The target is Smoothelin-like protein 1 from Thoracicalcarea, possibly a single domain of it: MLFWVQCRLRDYKTIKVENFSTSWADGMAFCALIHHFFPDAFDFNKLDPRNRRYNFDLAFRTADQRAGIFPLLDADDMVSMEKPDWKSVFAYIQSIYAVLK

The starting binder is a nanobody, numbered sequentially along its chain: EVQLQASGGGLVQAGGSLRLSCAASRSLSEFFQYGWYRQAPGKQRELVASIGRYGGTTYPDSVKGRFAISRDNAENTVYLQMNSLKPEDTAVYYCNTYRGLGRQFWGQGTQVTVSS

Here is the predicted structure of the unmutated complex.
């Protein structure tokens, strides 16, 4: 799974995914992964890593609307914690893989 | 806690249509998605449609183009429109939602029987 994500994100030079927890904490990796499959959905270069709630909401809404992939993650819990729960992140990434691989 | 009530099943001739309803005891917006599943005798339960909070939908190839899921937030109800029905669509149909990892909520099944 980690290798698959890294391959999908090879053209996203500002994004480095090394785990299923802290690498996803600002929502930018989620946005990059969704943008890789739907590059016309939003302007990735306008995103700010400090806008964590906005980034999570954008990725979740886009995956829902474009691909019928629904969040398992509570966006409020994600932004309230510095370190995301790796099980919840991995489960969501698995659902993306199953649909978009 | 949410309670789901599925209805609208029945007997229909091949090529016919049915609309299933799933009434929820809480606002639909409290959950990330709703799904319709079916189970035929001797088979495993399979997803036939899902709809997300933001309106995204998913269908397996076996029903794509024939089934349409929709939601009415004002009525707290999710619908499954089934068109061009075939005998292989005969099953008990269930609606479902979930919240977080591992917590799923299931409605009672409604029988759909498609005669040739």
């Amino acid at each position: 799974m980690l290798f698959w994500v890294q391959c999908r994100l090879r053209d996203y030079k500002t994004i480095k995914v090394e785990n299923f927890s802290t690498s996803w904490a600002d929502g930018m990796a989620f946005c990059a992964l969704i943008h890789h499959f739907f590059p016309d959905a939003f302007d990735f270069n306008k995103l700010d890593p400090r806008n964590r709630r906005y980034n999570f909401d954008l990725a979740f809404r886009t995956a829902d609307q474009r691909a019928g992939i629904f969040p398992l993650l509570d966006a409020d819990d994600m932004v309230s914690m510095e370190k995301p729960d790796w099980k919840s992140v991995f489960a969501y990434i698995q659902s993306i893989y199953a649909v978009l691989k | 806690e949410v309670q789901l009530q599925a209805s609208g099943g029945g007997l229909v001739q091949a090529g016919g249509s049915l609309r299933l309803s799933c009434a929820a005891s809480r606002s639909l917006s409290e959950f990330f998605q709703y799904g319709w599943y079916r189970q035929a005798p001797g088979k495993q339960r399979e997803l036939v449609a899902s709809i997300g909070r933001y309106g995204g939908t998913t269908y397996p190839d076996s029903v794509k183009g024939r089934f349409a899921i929709s939601r009415d937030n004002a009525e707290n109800t999710v619908y499954l429109q089934m068109n061009s029905l075939k005998p292989e669509d005969t099953a008990v149909y269930y609606c479902n939602t979930y919240r977080g990892l591992g917590r799923q909520f299931w409605g009672q099944g409604t029988q759909v029987t498609v005669s040739s």

The site centers on a target loop running from Gly68 to Asp74, largely hydrophobic in the middle. Helices flank it, one carrying Asp64 and another Lys87 and Ser88. The structures are computed, not measured, so every effect on binding is a prediction.

We begin with four binder substitutions: Ile51 to Leu, Gly52 to Asn and Tyr54 to Gly in CDR2, and Gly100 to Pro in CDR3. Tyr54 lies against the target's Arg61, Asp64 and Gln65, while the others only graze the site. Is this variant better, worse or tied?

Prediction: Much worse. No reliable bound arrangement emerges. Losing the tyrosine ring plausibly strips away packing, though any of the four could contribute.

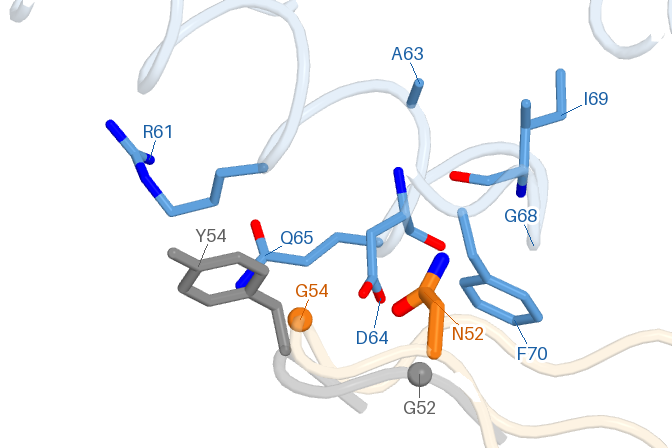
Tyr54 to Gly and Gly52 to Asn, overlaid on the earlier pose near target Arg61, Asp64 and Gln65, with old side chains gray, new ones orange and target residues blue. Throughout, dashed lines are the polar contacts of just the one model drawn; only those that persist from model to model count as bonds in the text.

Next come Phe32 to Arg in CDR1, Gly52 to Thr, Gly55 to Asp and Tyr98 to Asn. Phe32 rests on the target's Pro71 and Tyr98 on its Leu72, while Gly55's backbone hydrogen-bonds to its Asp64. Should we expect an improvement?

Prediction: No, expect a steep decline. The complex cannot be modeled with confidence. Polar groups replace two rings on a greasy loop, and the new aspartate may repel the target's Asp64.

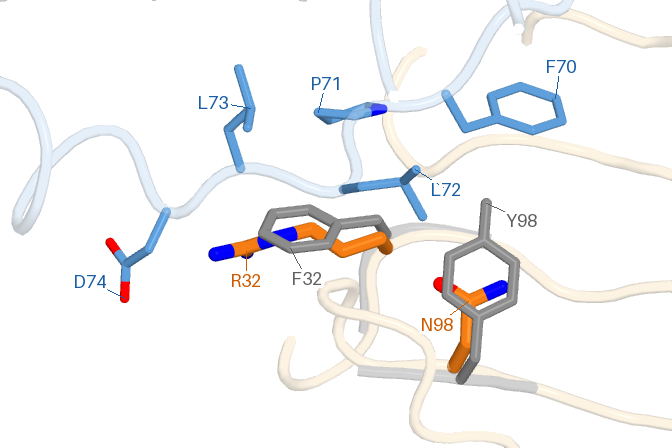
Phe32 to Arg and Tyr98 to Asn, overlaid on the earlier pose beside target Phe70, Pro71 and Leu72.

Now pair Phe32 to Arg with Gly52 to Lys. Phe32 covers the target's Pro71, and Gly52 skims its Asp64 and Phe70. Might this variant bind more poorly?

Prediction: Yes, far poorer binding is expected. Its placement is uncertain. Positive charges could suit the nearby aspartates, but these long side chains may be crowded or partly buried.

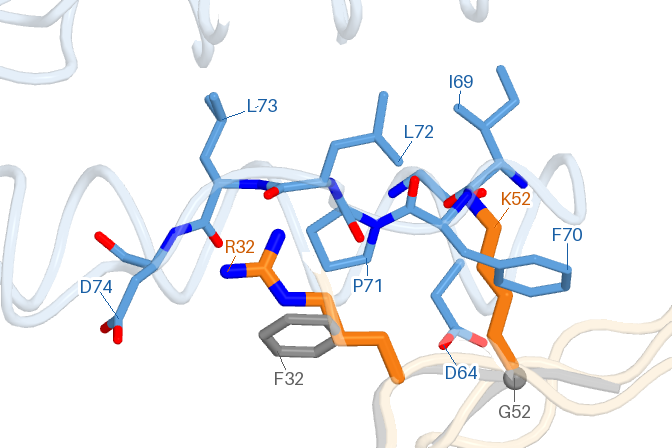
Phe32 to Arg and Gly52 to Lys, overlaid on the earlier pose near target Asp64, Pro71 and Asp74.

Consider Gly55 to Lys, Gly56 to Ser, Tyr98 to Ser and Leu101 to Phe. Both glycines hydrogen-bond through their backbones to the target's Asp64. Tyr98 and Leu101 meet its Leu72, and Leu101 also reaches its Lys87 and Ser88. Better, worse or tied?

Prediction: Far worse. No convincing complex forms. Glycine permits unusual backbone angles, so replacing two may distort the CDR2 turn, though the CDR3 changes could also matter.

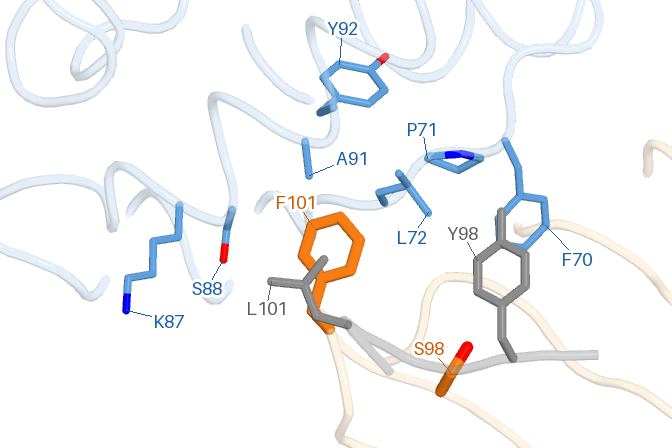
Leu101 to Phe and Tyr98 to Ser, near target Leu72, Lys87 and Ser88.

Tyr98 to Phe removes only a hydroxyl from the ring lying on the target's Leu72. If we introduce it, should the binder improve?

Prediction: No, expect a sharp decline. The model loses any dependable pose. Phenylalanine should be able to pack similarly, so the contacts leave this unexplained.

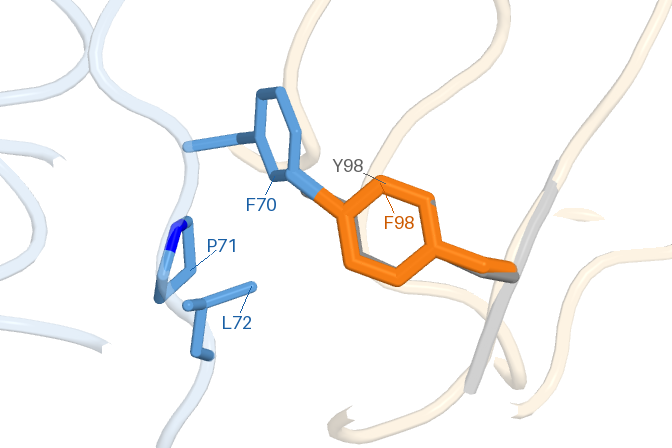
Tyr98 to Phe, beside target Phe70, Pro71 and Leu72.

Take Phe32 to Tyr with Gly56 to Tyr. Phe32 touches the target's Pro71, and Gly56's backbone bonds to its Asp64. Might binding weaken?

Prediction: Yes, much weaker binding is expected. The binder finds no settled position. A ring may not fit in the glycine turn, although the added hydroxyl at 32 could contribute too.

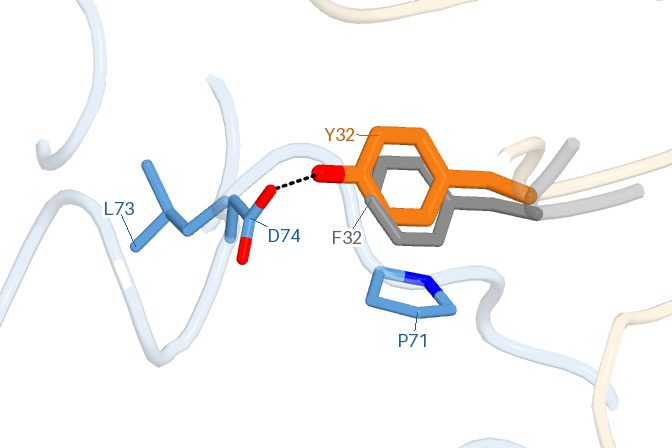
Phe32 to Tyr, near target Pro71, Leu73 and Asp74.

Leu101 to His alters the CDR3 side chain nestled against the target's Leu72, Lys87 and Ser88. Which label fits: better, worse or tie?

Prediction: Worse, by a wide margin. No trustworthy pose remains. A flat, polar ring is probably a poor match for leucine and the hydrocarbon stem of lysine.

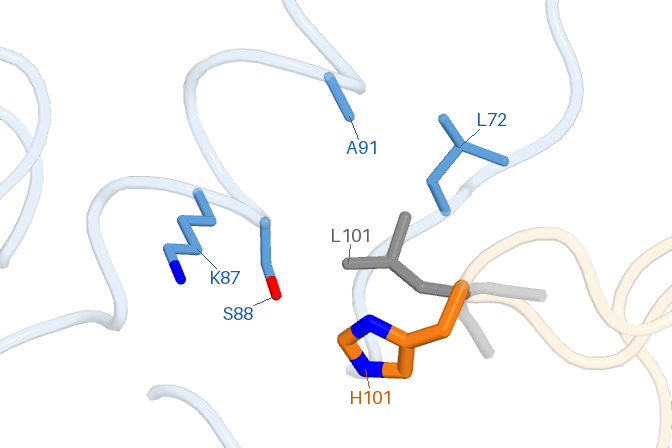
Leu101 to His, among target Leu72, Lys87, Ser88 and Ala91.

In CDR1, Gln33 leans on the target's Phe70. Would Gln33 to Trp be expected to help?

Prediction: No, expect a large decline. The docking becomes unreliable. Aromatic rings can pack well together, but tryptophan probably needs more room than is available.

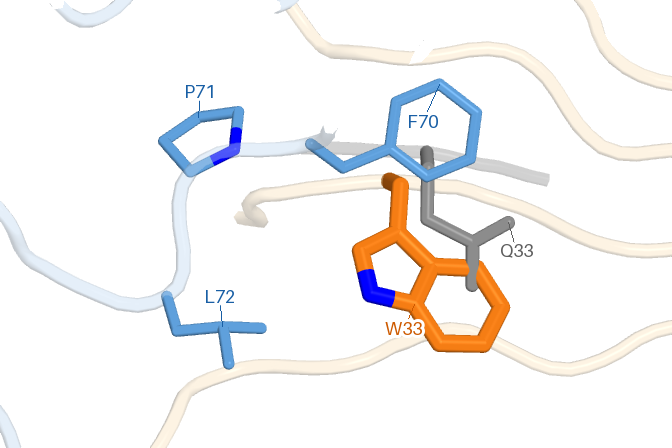
Gln33 to Trp, beside target Phe70, Pro71 and Leu72.

Now try Phe32 to Leu with Leu101 to Ile. Phe32 contacts the target's Pro71, and Leu101 its Leu72, Lys87 and Ser88. Might this pair bind more poorly?

Prediction: No, it should bind better, and it becomes the best design so far. Leu32 spreads along the target from Pro71 through Asp74, Ile101 keeps the old contacts, and the binder's Arg53 gains a salt bridge to the target's Asp74. Leucine may follow the loop more closely than a rigid ring, but the two substitutions share this result.

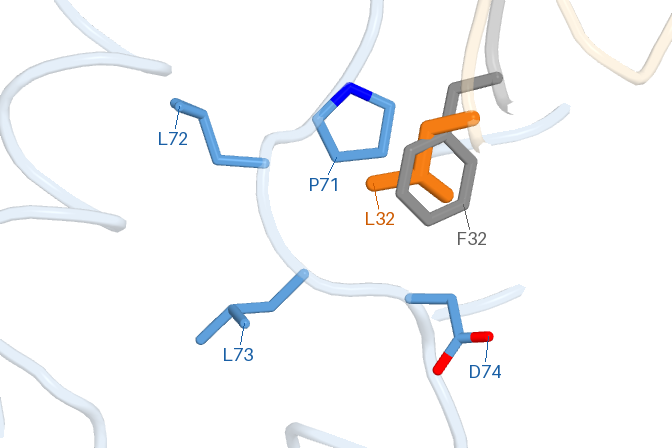
Phe32 to Leu, along target Pro71, Leu72, Leu73 and Asp74.

From that design, we make Leu32 to Phe and Arg53 to His. Leu32 lines the target's loop, while Arg53 pairs with its Asp74 and makes a backbone hydrogen bond to its Asp64. Better, worse or tied?

Prediction: Much worse. No clear binding mode survives. Histidine is shorter than arginine and mostly uncharged, so the salt bridge probably goes, along with leucine's broader packing.

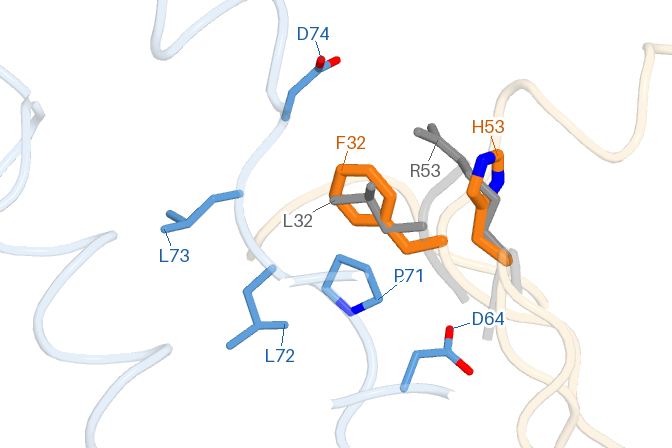
Leu32 to Phe and Arg53 to His, near target Asp64, Pro71 and Asp74.

Ile101 sits against the target's Leu72, Lys87 and Ser88. If we introduce Ile101 to Leu alone, should we expect a gain?

Prediction: No, expect a marked decline. Leu101 merely brushes the target's Leu72, Asp77, Met81 and Ser88. The binder's Tyr54 and Arg103 gain contacts, but its Arg53 and Gly100 lose backbone hydrogen bonds to the target's Asp64 and Leu72, respectively. In this setting, isoleucine's shape seems to help seat the binder.

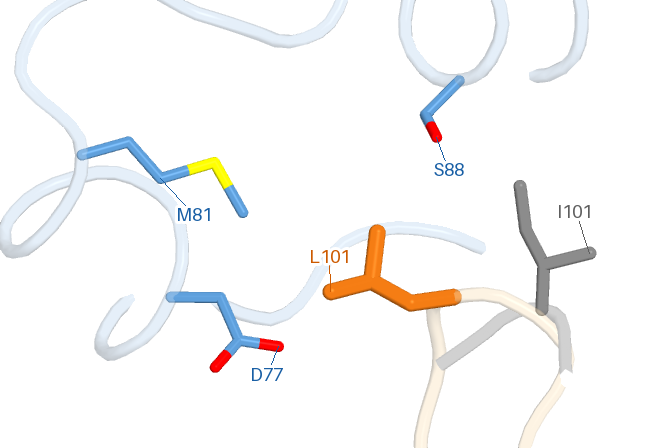
Ile101 to Leu, with the old binder overlaid on the new pose near target Asp77, Met81 and Ser88.

Next are Gly52 to Ser and Tyr98 to Trp. Gly52 hardly meets the target's Asp64 and Phe70, and Tyr98 rests on its Leu72. Might binding suffer?

Prediction: Yes, far poorer binding is expected. Ser52 hydrogen-bonds to the target's Asp64 and touches its Pro71, while Trp98 moves onto its Phe70. Despite further new contacts, the binder's Arg53 and Tyr54 lose their backbone bonds to that aspartate, and Leu32 leaves the proline. The added bulk apparently displaces more valuable interactions.

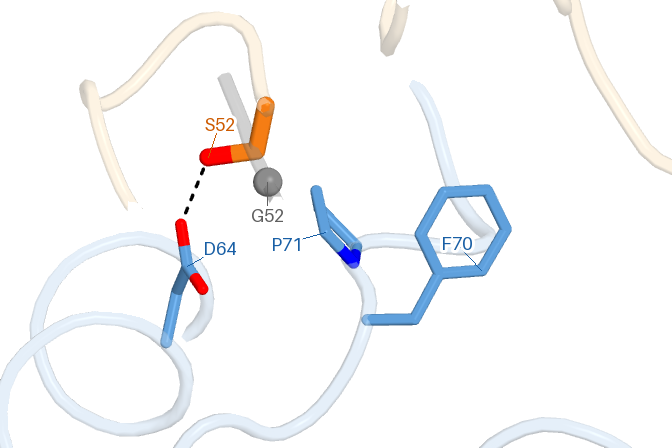
Gly52 to Ser, near target Asp64, Phe70 and Pro71.

Thr58 to Val replaces a CDR2 hydroxyl that hydrogen-bonds to the backbone of the target's Gly68. Is the variant better, worse or tied?

Prediction: Better, so we carry it forward. Val58 packs against the target's Gly68 and Phe70, and the binder's Tyr54 adds a backbone hydrogen bond to the target's Gln65. Valine has nearly threonine's shape, and a methyl beside the aromatic ring seems worth more than the lost bond.

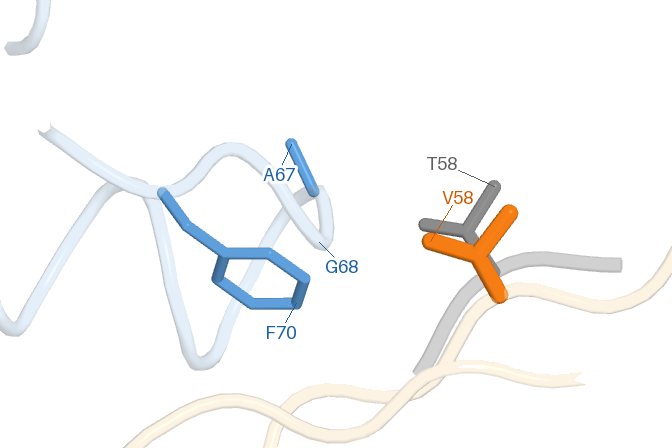
Thr58 to Val, beside target Ala67, Gly68 and Phe70.

Consider Leu32 to Ile, Gly52 to Asn, Tyr54 to Asn and Arg99 to Thr. Leu32 lines the target's loop, Gly52 skims the site, Tyr54 lies on the target's Asp64 helix, and Arg99 forms salt bridges with its Asp74 and Asp77. Should we expect an improvement?

Prediction: No, expect a severe decline. The model offers no credible complex. Removing both an aromatic contact and a complementary charge is probably costly, though neither is isolated here.

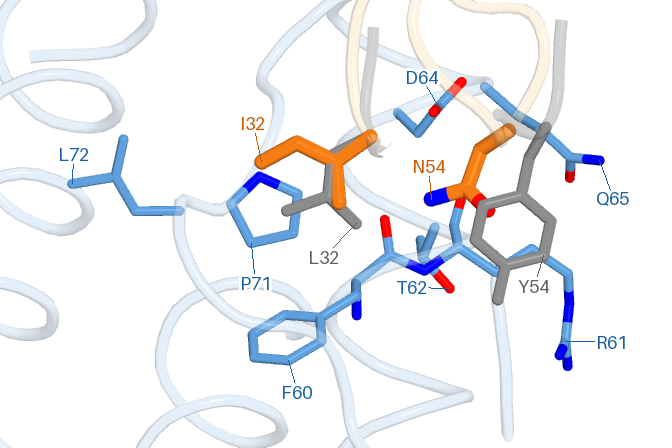
Leu32 to Ile and Tyr54 to Asn, overlaid on the earlier pose near target Arg61, Asp64 and Pro71.

Now combine Gln33 to Ala, Tyr34 to Met, Tyr98 to Ser and Ile101 to Leu. Gln33 touches the target's Phe70, Tyr34 has no lasting contact, Tyr98 meets its Leu72, and Ile101 its Leu72 and Lys87. Might this variant bind more poorly?

Prediction: No, it should bind better, and it is the new best design so far. Ala33 retains the contact with the target's Phe70, while Met34 and Ser98 make no steady contacts. Leu101 packs on the target's Lys87 and Ala91 and forms a backbone hydrogen bond with its Leu72, as Gly100 loses one. Arg99 gives up its bridge to the target's Asp77. Smaller neighbors may let CDR3 resettle, which would explain why leucine, unfavorable alone, is accommodated here.

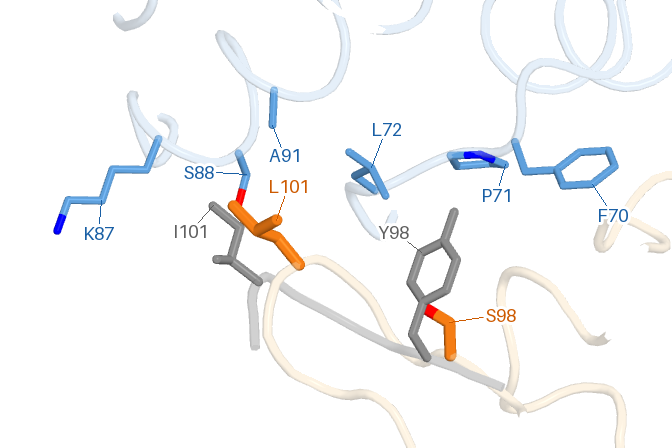
Ile101 to Leu and Tyr98 to Ser, near target Leu72, Lys87 and Ala91.

Ala33 to Ile enlarges the side chain facing the target's Phe70. Better, worse or tied?

Prediction: Far worse. Ile33 still touches that ring, and the binder's Ser50 joins it. Leu101 trades the target's Lys87 for its Leu72, and Gly55 loses its bond to the target's Asp64. As with tryptophan, bulk here probably shifts the binder.

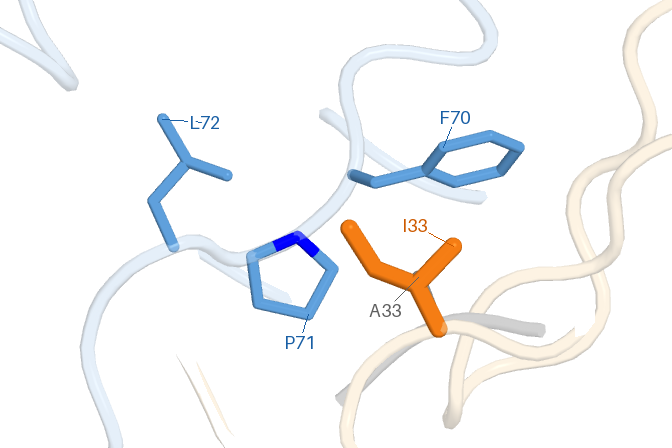
Ala33 to Ile, beside target Phe70, Pro71 and Leu72.

Take Leu32 to His, Gly52 to Asn, Thr57 to Val and Gly100 to Leu. Leu32 spans the target's Pro71 to Asp74, and the others barely reach the site. Would we expect these to help?

Prediction: No, expect a large decline. The binder cannot be placed reliably. Histidine may pack poorly, and side chains replacing the glycines may crowd the interface.

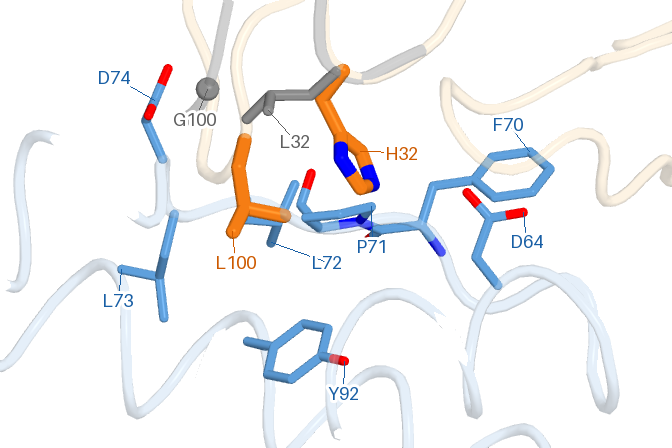
Leu32 to His and Gly100 to Leu, overlaid on the earlier pose near target Pro71, Leu72 and Asp74.

Leu32 to Val trims one carbon from the side chain along the target's Pro71 to Asp74. Might binding be poorer?

Prediction: Yes, much poorer binding is expected. Val32 reaches only the proline. The binder's Ser50 gains the target's Phe70, but Tyr54 loses a hydrogen bond to the target's Asp57, and Leu101 leaves its Lys87 and Ala91. Valine is probably too short to span the loop.

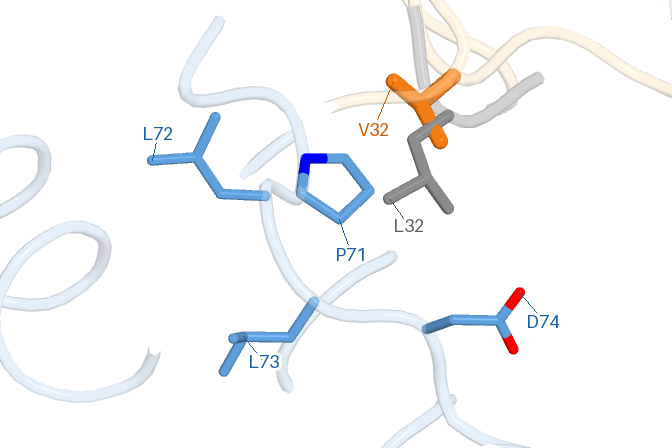
Leu32 to Val, along target Pro71, Leu72, Leu73 and Asp74.

The best design overall comes from the round that introduces Ala33, and it is predicted to bind far better than the start, with a confidently modeled interface. It carries Leu32, Ala33, Met34, Val58 and Ser98, with position 101 back at leucine: EVQLQASGGGLVQAGGSLRLSCAASRSLSEFLAMGWYRQAPGKQRELVASIGRYGGTVYPDSVKGRFAISRDNAENTVYLQMNSLKPEDTAVYYCNTSRGLGRQFWGQGTQVTVSS

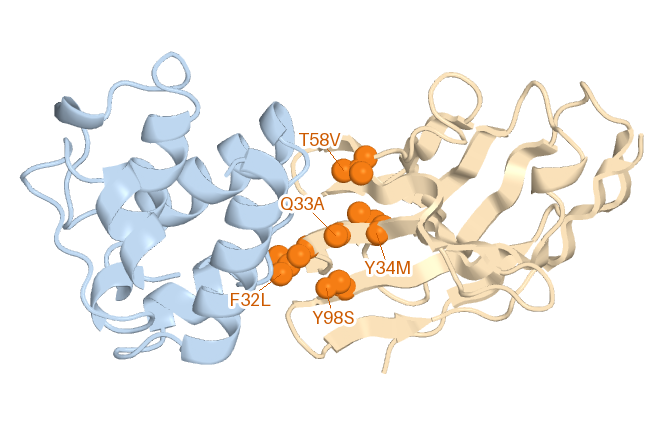
The final complex, with the target pale blue, the binder pale orange and side chains that differ from the start as orange spheres.

What does this target want? The predictions favor closely fitted hydrophobic groups along its loop: binder Leu32 across the target's Pro71 to Asp74, with Ala33 and Val58 against its Phe70. Position 101 favors an aliphatic side chain near the target's Lys87, with the choice of leucine or isoleucine depending on the surrounding residues.

They also favor keeping the backbone of binder residues 53 to 56 hydrogen-bonded to the target's Asp64, with Tyr54 lying along that helix. Positive charges suit the acidic edge, where binder Arg53 pairs with the target's Asp74 and binder Arg103 with its Asp77.

The predictions argue against bulk at binder position 33, valine at 32 and histidine at 101. Every variant replacing the binder's Gly52, Gly55, Gly56 or Gly100 also fares badly, though always alongside other substitutions, so keeping those glycines is the cautious choice.